Designing a minibinder against an archaeal triosephosphate isomerase

The target is triosephosphate isomerase from Thermoplasma acidophilum, an enzyme that interconverts dihydroxyacetone phosphate and glyceraldehyde 3-phosphate. The binding site consists mostly of loops, which present exposed backbone and several charged side chains. The binder is a helical minibinder of 67 residues.

Target sequence: MYTAIVNLKTYREATGANFTRFMEKFEPVQGKFELIFSPSLLDLEKAAKCGKFRFFAQHVDAEPYGAYTGHVPMDMMIDLGITGSILNHSERRLPRDTIINTLKKASKLDFTIVLCVENAEEAKYFREYEPDFIAYEPRDLIGGDVSVSTAKPEIIEDIVKIYEGTGTSVLVGAGIKTGEDVRRSIGLGARGILVASGVVKSADPTKSLNSLIELK

Starting design: MEVSEEVVRRMNREERAKFRELMAELRRLEAEQAAGGGRETKKEIAYVRKRLRRLMRVVDQRYARNH

The binder begins with its third helix lying across the site. Binder A46, K50 and R53 meet the target stretch from S107 to F111, and K50 also reaches target D132. Binder R54 and R57 lie between the target loops around D132 and G167. Farther along, binder D60, Q61 and R65 meet target R191, S169 and E164, respectively.

Every structure and binding outcome here is a computed prediction, not a measurement. Each trial makes one replacement in the best binder so far, called the parent.

1. N12T is predicted to be probably harmful. Position 12 lies in a binder loop, and neither asparagine nor threonine keeps a steady hold on the target. Elsewhere, binder K50 stops packing against target S107, and binder R54 and Q61 each lose a hydrogen bond to the target backbone. The contacts do not explain how the loop causes these changes. The starting design remains the parent.

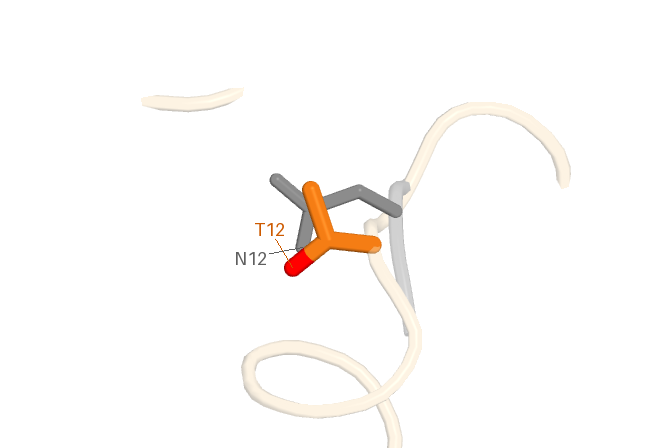
Binder N12T, with no target residue near enough to draw; close-ups show the old side chain in gray, the new one in orange and target residues in blue. Each close-up shows one of several predicted models, with close polar atoms joined by dashes; a bond that most other predictions lack is treated as absent in the text.

2. Q61E is predicted to weaken binding. The glutamine rests against target G167 and hydrogen-bonds to S169 and the T168 backbone. Glutamate keeps the S169 bond and touches target R191, but gives up the other contacts, while binder R57 loses its salt bridge to target D132. A charged glutamate cannot donate a hydrogen bond as an amide can, which may make it a poorer partner for this backbone. Q61 stays.

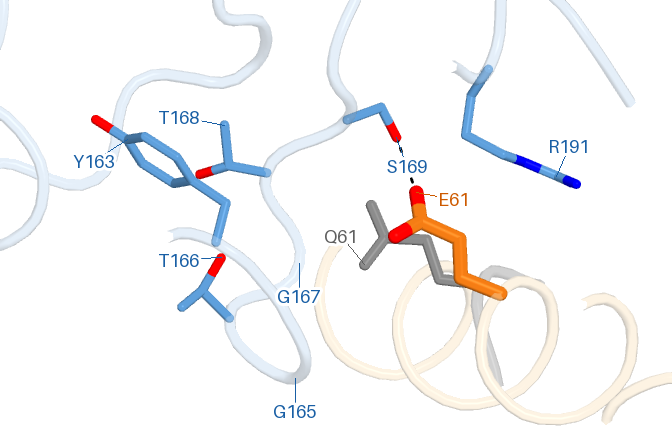
Binder Q61E beside target G167, T168, S169 and R191.

3. A46N probably comes out behind in the prediction. The alanine, in the third helix, sits against target L109, whereas asparagine contacts target D110. Binder Y47 gains packing, but binder R54, R57 and Q61 each lose a contact at target G167 or T168. Exchanging a small nonpolar contact for a polar one may shift how the helix sits. The parent keeps A46.

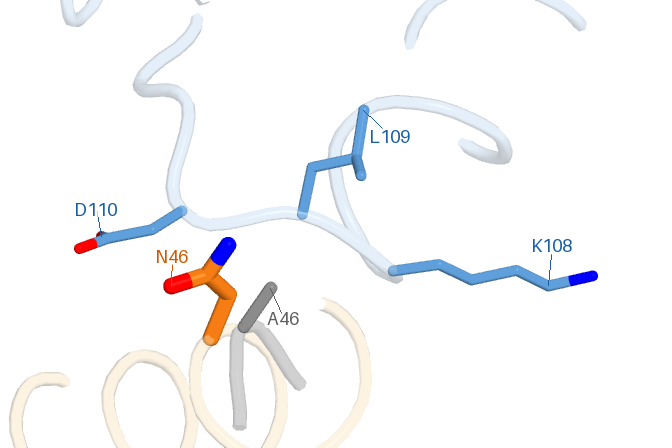
Binder A46N with target K108, L109 and D110.

4. V58I is a probable loss in the prediction. Valine only grazes target G165, T166 and G167, and the larger isoleucine packs against that stretch. Binder Y47 also gains packing, but binder Q61 loses its contact with target G167 and its bond to the T168 backbone. In this parent, the extra bulk may come at the neighbor's expense. Valine is retained.

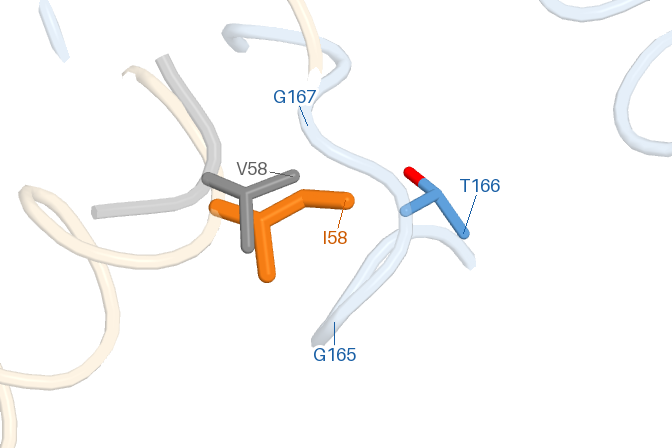
Binder V58I facing target G165, T166 and G167.

5. R49K probably weakens predicted binding. The arginine just brushes target D110, and lysine has no lasting contact despite carrying the same charge. Binder R54 and Q61 also lose packing against target G167, and R54 against target E130. The local change is too faint to explain these distant losses clearly. The replacement is dropped.

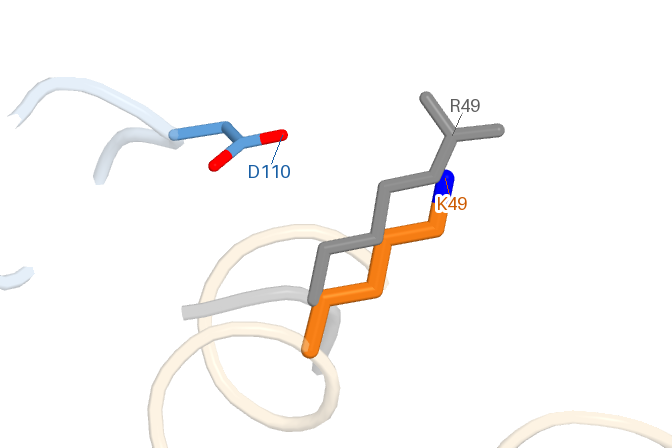
Binder R49K near target D110.

6. K50Y is predicted to be harmful. Lysine lies along target S107 and L109, hydrogen-bonds to the F111 backbone and forms a salt bridge with D132. Tyrosine instead touches target S107 and D110 and bonds to the E130 backbone. Binder R53 picks up a salt bridge to target D132, apparently without making up the difference. This spot seems to suit a slender chain with a positive tip, and K50 stays.

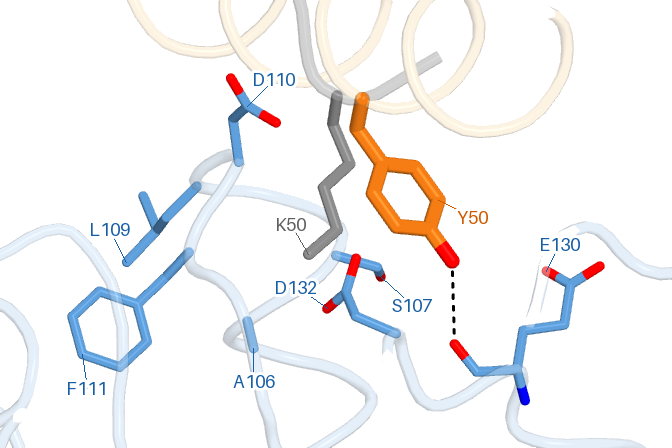
Binder K50Y among target S107, L109, D110, F111, E130 and D132.

7. K43E is predicted to be harmless, leaving binding about the same. Both side chains make only glancing contact with target K108. Glutamate might be expected to attract that lysine, but no salt bridge forms, which may be why reversing the charge matters so little. Binder K50 gains packing at target A106, while binder R54 and Q61 lose theirs at target G167. The parent is unchanged.

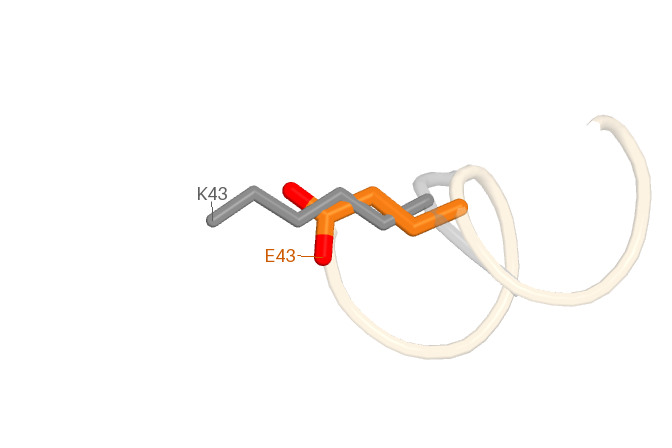
Binder K43E, with no target residue close enough to be shown.

8. With Y47W, the design is predicted to bind more weakly, though with some doubt. Tyrosine skims target S107 and K108, and tryptophan skims only S107. Binder R54 gains a contact with target T166, while binder Q61 loses one with target G167. The larger ring appears to find no extra surface to cover, but the contacts give no firm reason for a loss. Y47 is kept.

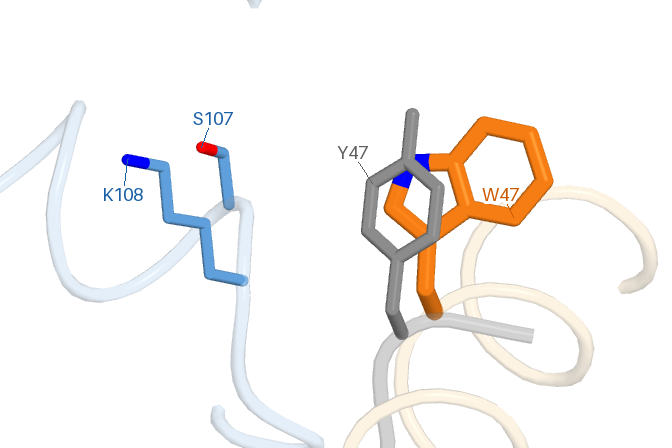
Binder Y47W next to target S107 and K108.

9. D60Q gives a predicted loss. Aspartate forms a salt bridge with target R191, whereas neutral glutamine finds no steady partner. Binder R54 also loses its hydrogen bonds to the backbone of target E130 and P131. The charge pair plausibly holds the far end of the helix in place, so its removal could be felt some turns away. The parent retains D60.

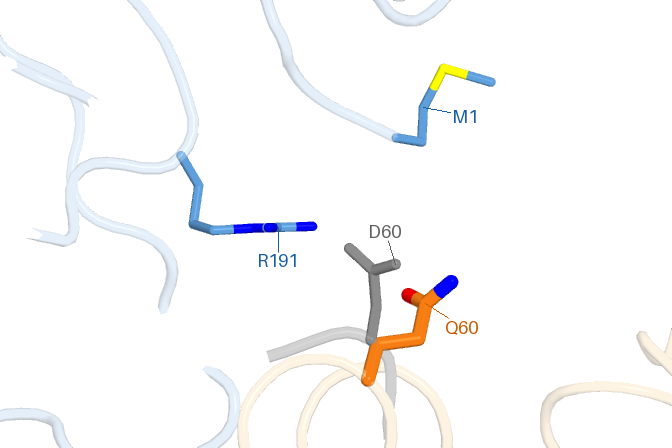
Binder D60Q with target M1 and R191.

10. R54Y is predicted to strengthen binding. Arginine hydrogen-bonds to target T168 and the backbone of E130, P131 and T166. Tyrosine gives up those bonds, keeps the packing against target E130 and G167, adds packing at T166 and bonds to the G167 backbone. Binder V58 and Q61 also gain contacts with target T166. The ring may seat the helix better against this loop, even with less hydrogen bonding of its own. This design becomes the parent.

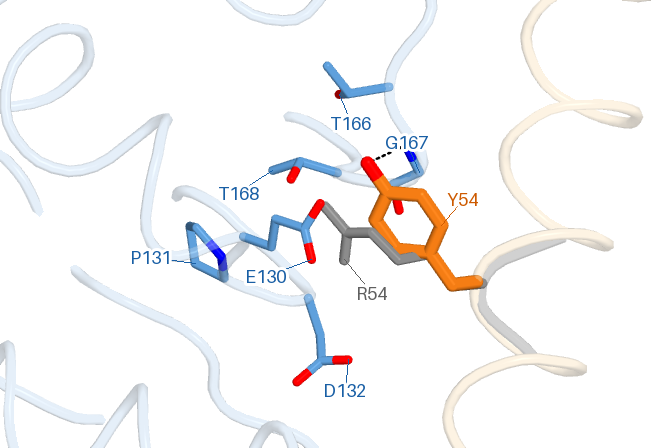
Binder R54Y among target E130, P131, T166, G167 and T168.

11. R57Q comes out behind in the prediction. Arginine packs against target D132 and G167, forming a salt bridge with the first and a hydrogen bond to the backbone of the second. Glutamine retains only the G167 packing, and binder A46 and R49 lose their contacts with target L109 and D110. Linking the two target loops likely depends on arginine's reach and charge. R57 stays.

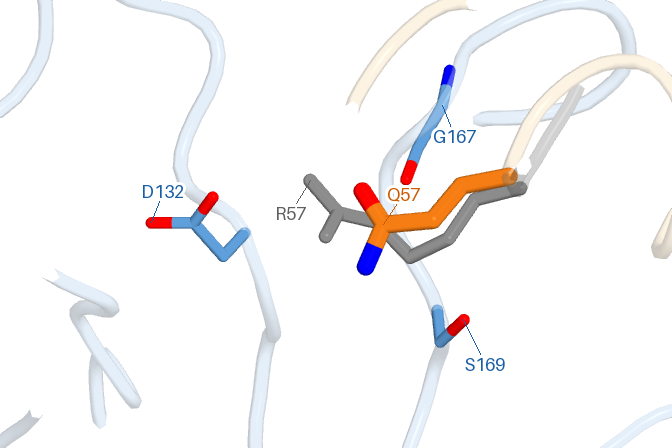
Binder R57Q beside target D132, G167 and S169.

12. K50I brings a large predicted loss. The binder can no longer be placed on the target with confidence, so its new contacts cannot be interpreted. Isoleucine is branched and nonpolar, unable to reproduce lysine's salt bridge to target D132 or its bond to the F111 backbone. Together with K50Y, this suggests that the lysine is an anchor. The replacement is discarded.

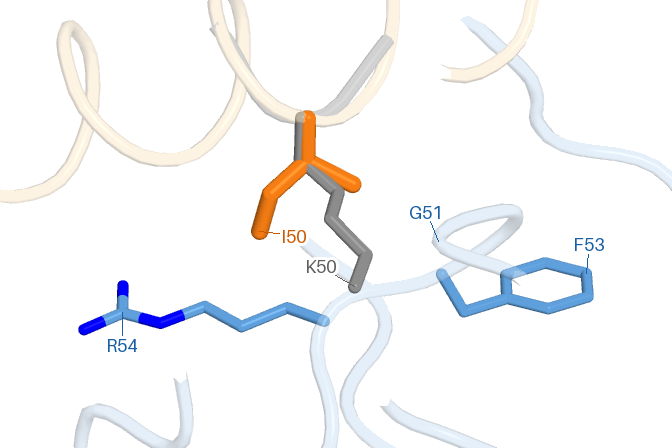
Binder K50I, with the old binder laid onto the new pose and the target's G51, F53 and R54 drawn.

13. K43F is predicted to be very harmful. The lysine hardly reaches target K108, yet phenylalanine leaves the complex without a reliable arrangement. Glutamate is tolerated here in the earlier parent, so losing the positive charge is an unlikely cause. A large hydrophobic ring may be unsuitable at this edge of the interface, but the contacts do not account for the size of the effect. K43 remains.

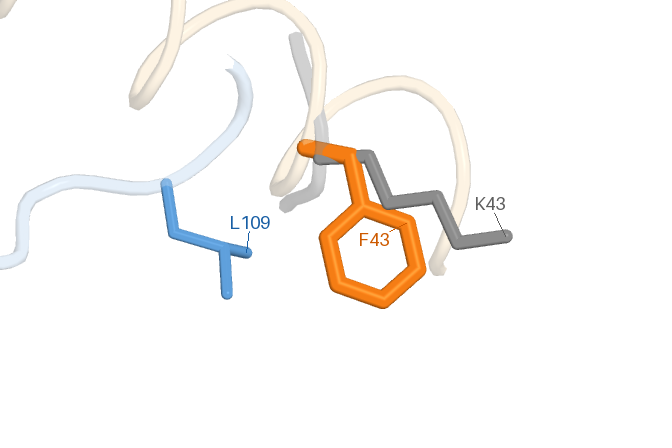
Binder K43F near target L109.

14. A46L is probably harmful, according to the prediction. Leucine keeps alanine's contact with target L109, and its backbone hydrogen-bonds to that of target D110. Other contacts appear too, including a salt bridge from binder K42 to target D79, so the contacts do not explain the outcome. Since asparagine also probably falls behind, small size may be what suits this position. Alanine is kept.

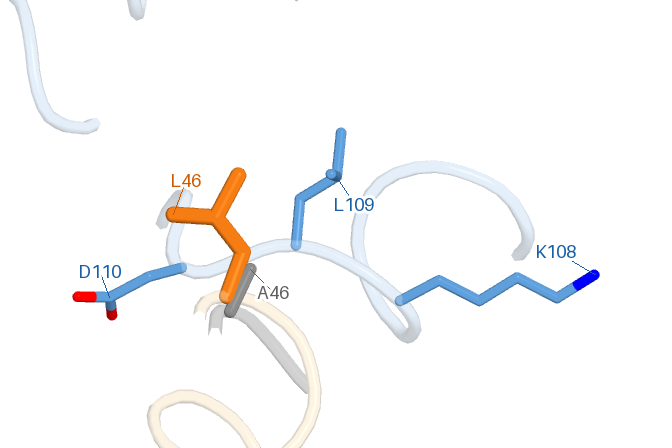
Binder A46L alongside target K108, L109 and D110.

15. Y54N is predicted to weaken binding greatly. Tyrosine spans target E130, T166 and G167, while the asparagine variant has no trustworthy placement on the target. Arginine and tyrosine both support a defined interface despite their different chemistry. What they share is length and a broad, flat end group, so asparagine may simply be too short to lie across both loops. The parent keeps Y54.

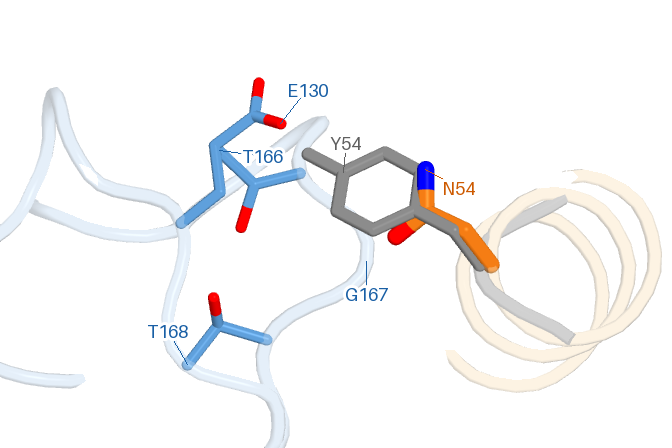
Binder Y54N with target E130, T166, G167 and T168.

16. V58I, now made in the parent carrying Y54, is predicted to be harmless but no help. Valine already rests against target T166, and isoleucine extends the contact to G167. Meanwhile, binder R49 and R65 lose packing against target D110 and E164, respectively. The gain and losses may cancel, and V58 stays.

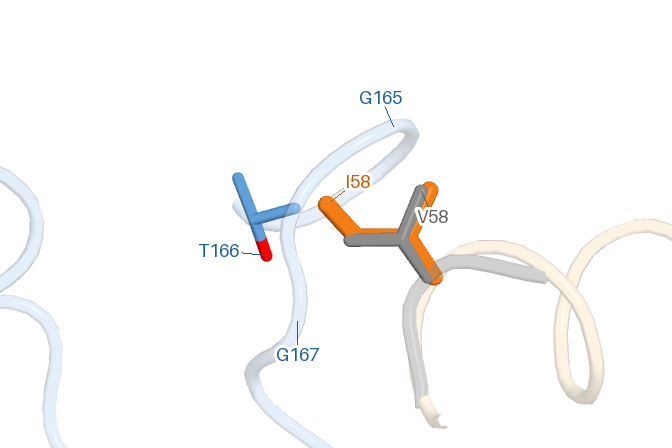
Binder V58I beside target G165, T166 and G167.

17. With Q61N, the design is predicted to bind more tightly. Asparagine carries the same amide on a shorter chain. It preserves the hydrogen bonds to target S169 and the T168 backbone, loses the one to T166, and bonds to R191 where glutamine only packs. Binder A64 also comes against target R191, although binder Y54 loses its packing at target T166. The shorter amide may let this end of the helix sit closer. N61 is carried forward with Y54.

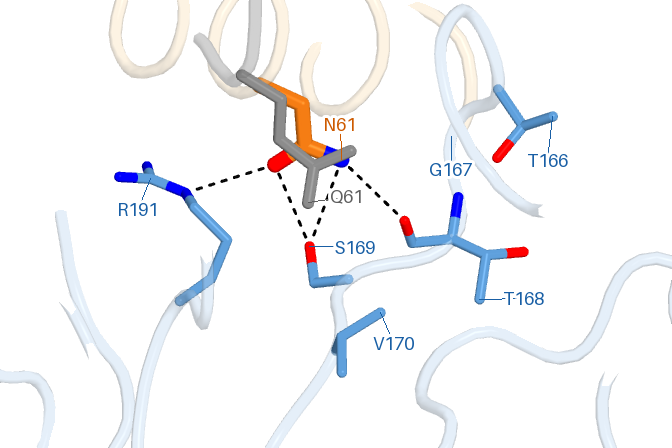
Binder Q61N among target T166, T168, S169 and R191.

18. V58I, in the parent carrying Y54 and N61, leaves predicted binding about the same. Valine now contacts both target T166 and G167, and isoleucine reaches nothing new. Binder N61 gains packing against target R191, while binder R65 loses its salt bridge to target E164. The extra carbon seems to have little to fill, and the parent keeps valine.

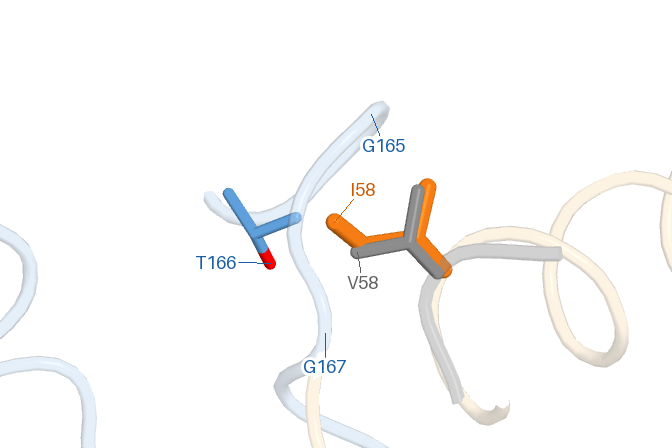
Binder V58I shown with target G165, T166 and G167.

19. Y54R comes out slightly ahead in the prediction. The restored arginine packs against target E130 and G167, as tyrosine does, but lacks tyrosine's bond to the G167 backbone and does not recover its own earlier hydrogen bonds. These contacts do not explain the gain. Tyrosine is preferred alongside binder Q61 and arginine narrowly alongside N61, which suggests that the two positions influence each other. The replacement is kept.

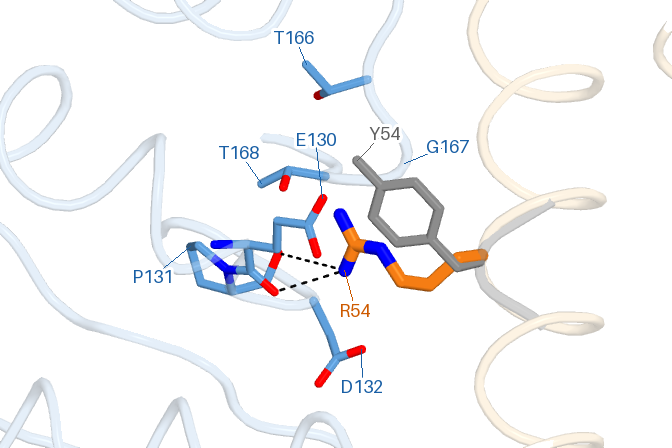
Binder Y54R among target E130, P131, D132, T166, G167 and T168.

The best design overall comes from trial 19: MEVSEEVVRRMNREERAKFRELMAELRRLEAEQAAGGGRETKKEIAYVRKRLRRLMRVVDNRYARNH

Because position 54 returns to arginine, this design differs from the start only by Q61N. It is predicted to bind far more tightly than the starting design, and its interface is modeled with confidence.

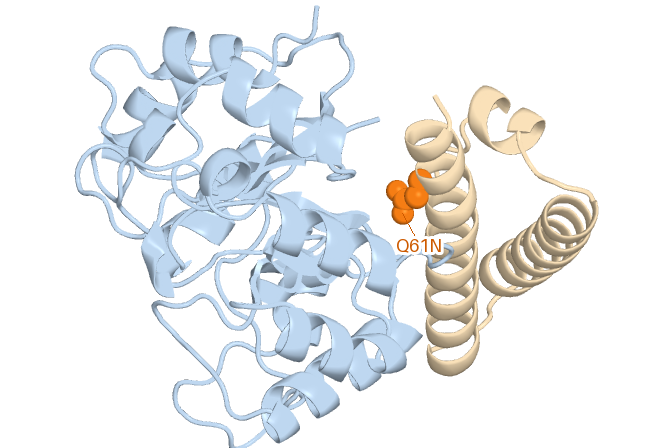
The whole final complex, with the target in pale blue, the binder in pale orange and the side chain changed by Q61N as orange spheres.

Against this target, the predictions favor a helix that matches the charges of the loops and hydrogen-bonds to their backbone. Binder K50 and R57 supply long, positive side chains that pair with target D132 and bond to the backbone of target F111 and G167. Binder D60 supplies a negative charge for target R191. At binder position 61, a short neutral amide does best, joining target T168, S169 and R191. Binder position 54 favors a long side chain, arginine or tyrosine, lying against target E130 and G167. Binder R53 and R65 add salt bridges to target D110 and E164, although no trial replaces them.

Around this core, the predictions lean toward keeping the binder's small A46 along with Y47 and R49, and they show no benefit from enlarging V58 to isoleucine. They disfavor removing the charge at binder positions 50, 57 or 60, or placing an acid at 61. The replacements most to avoid, given their large predicted losses, are isoleucine at 50, asparagine at 54 and phenylalanine at 43.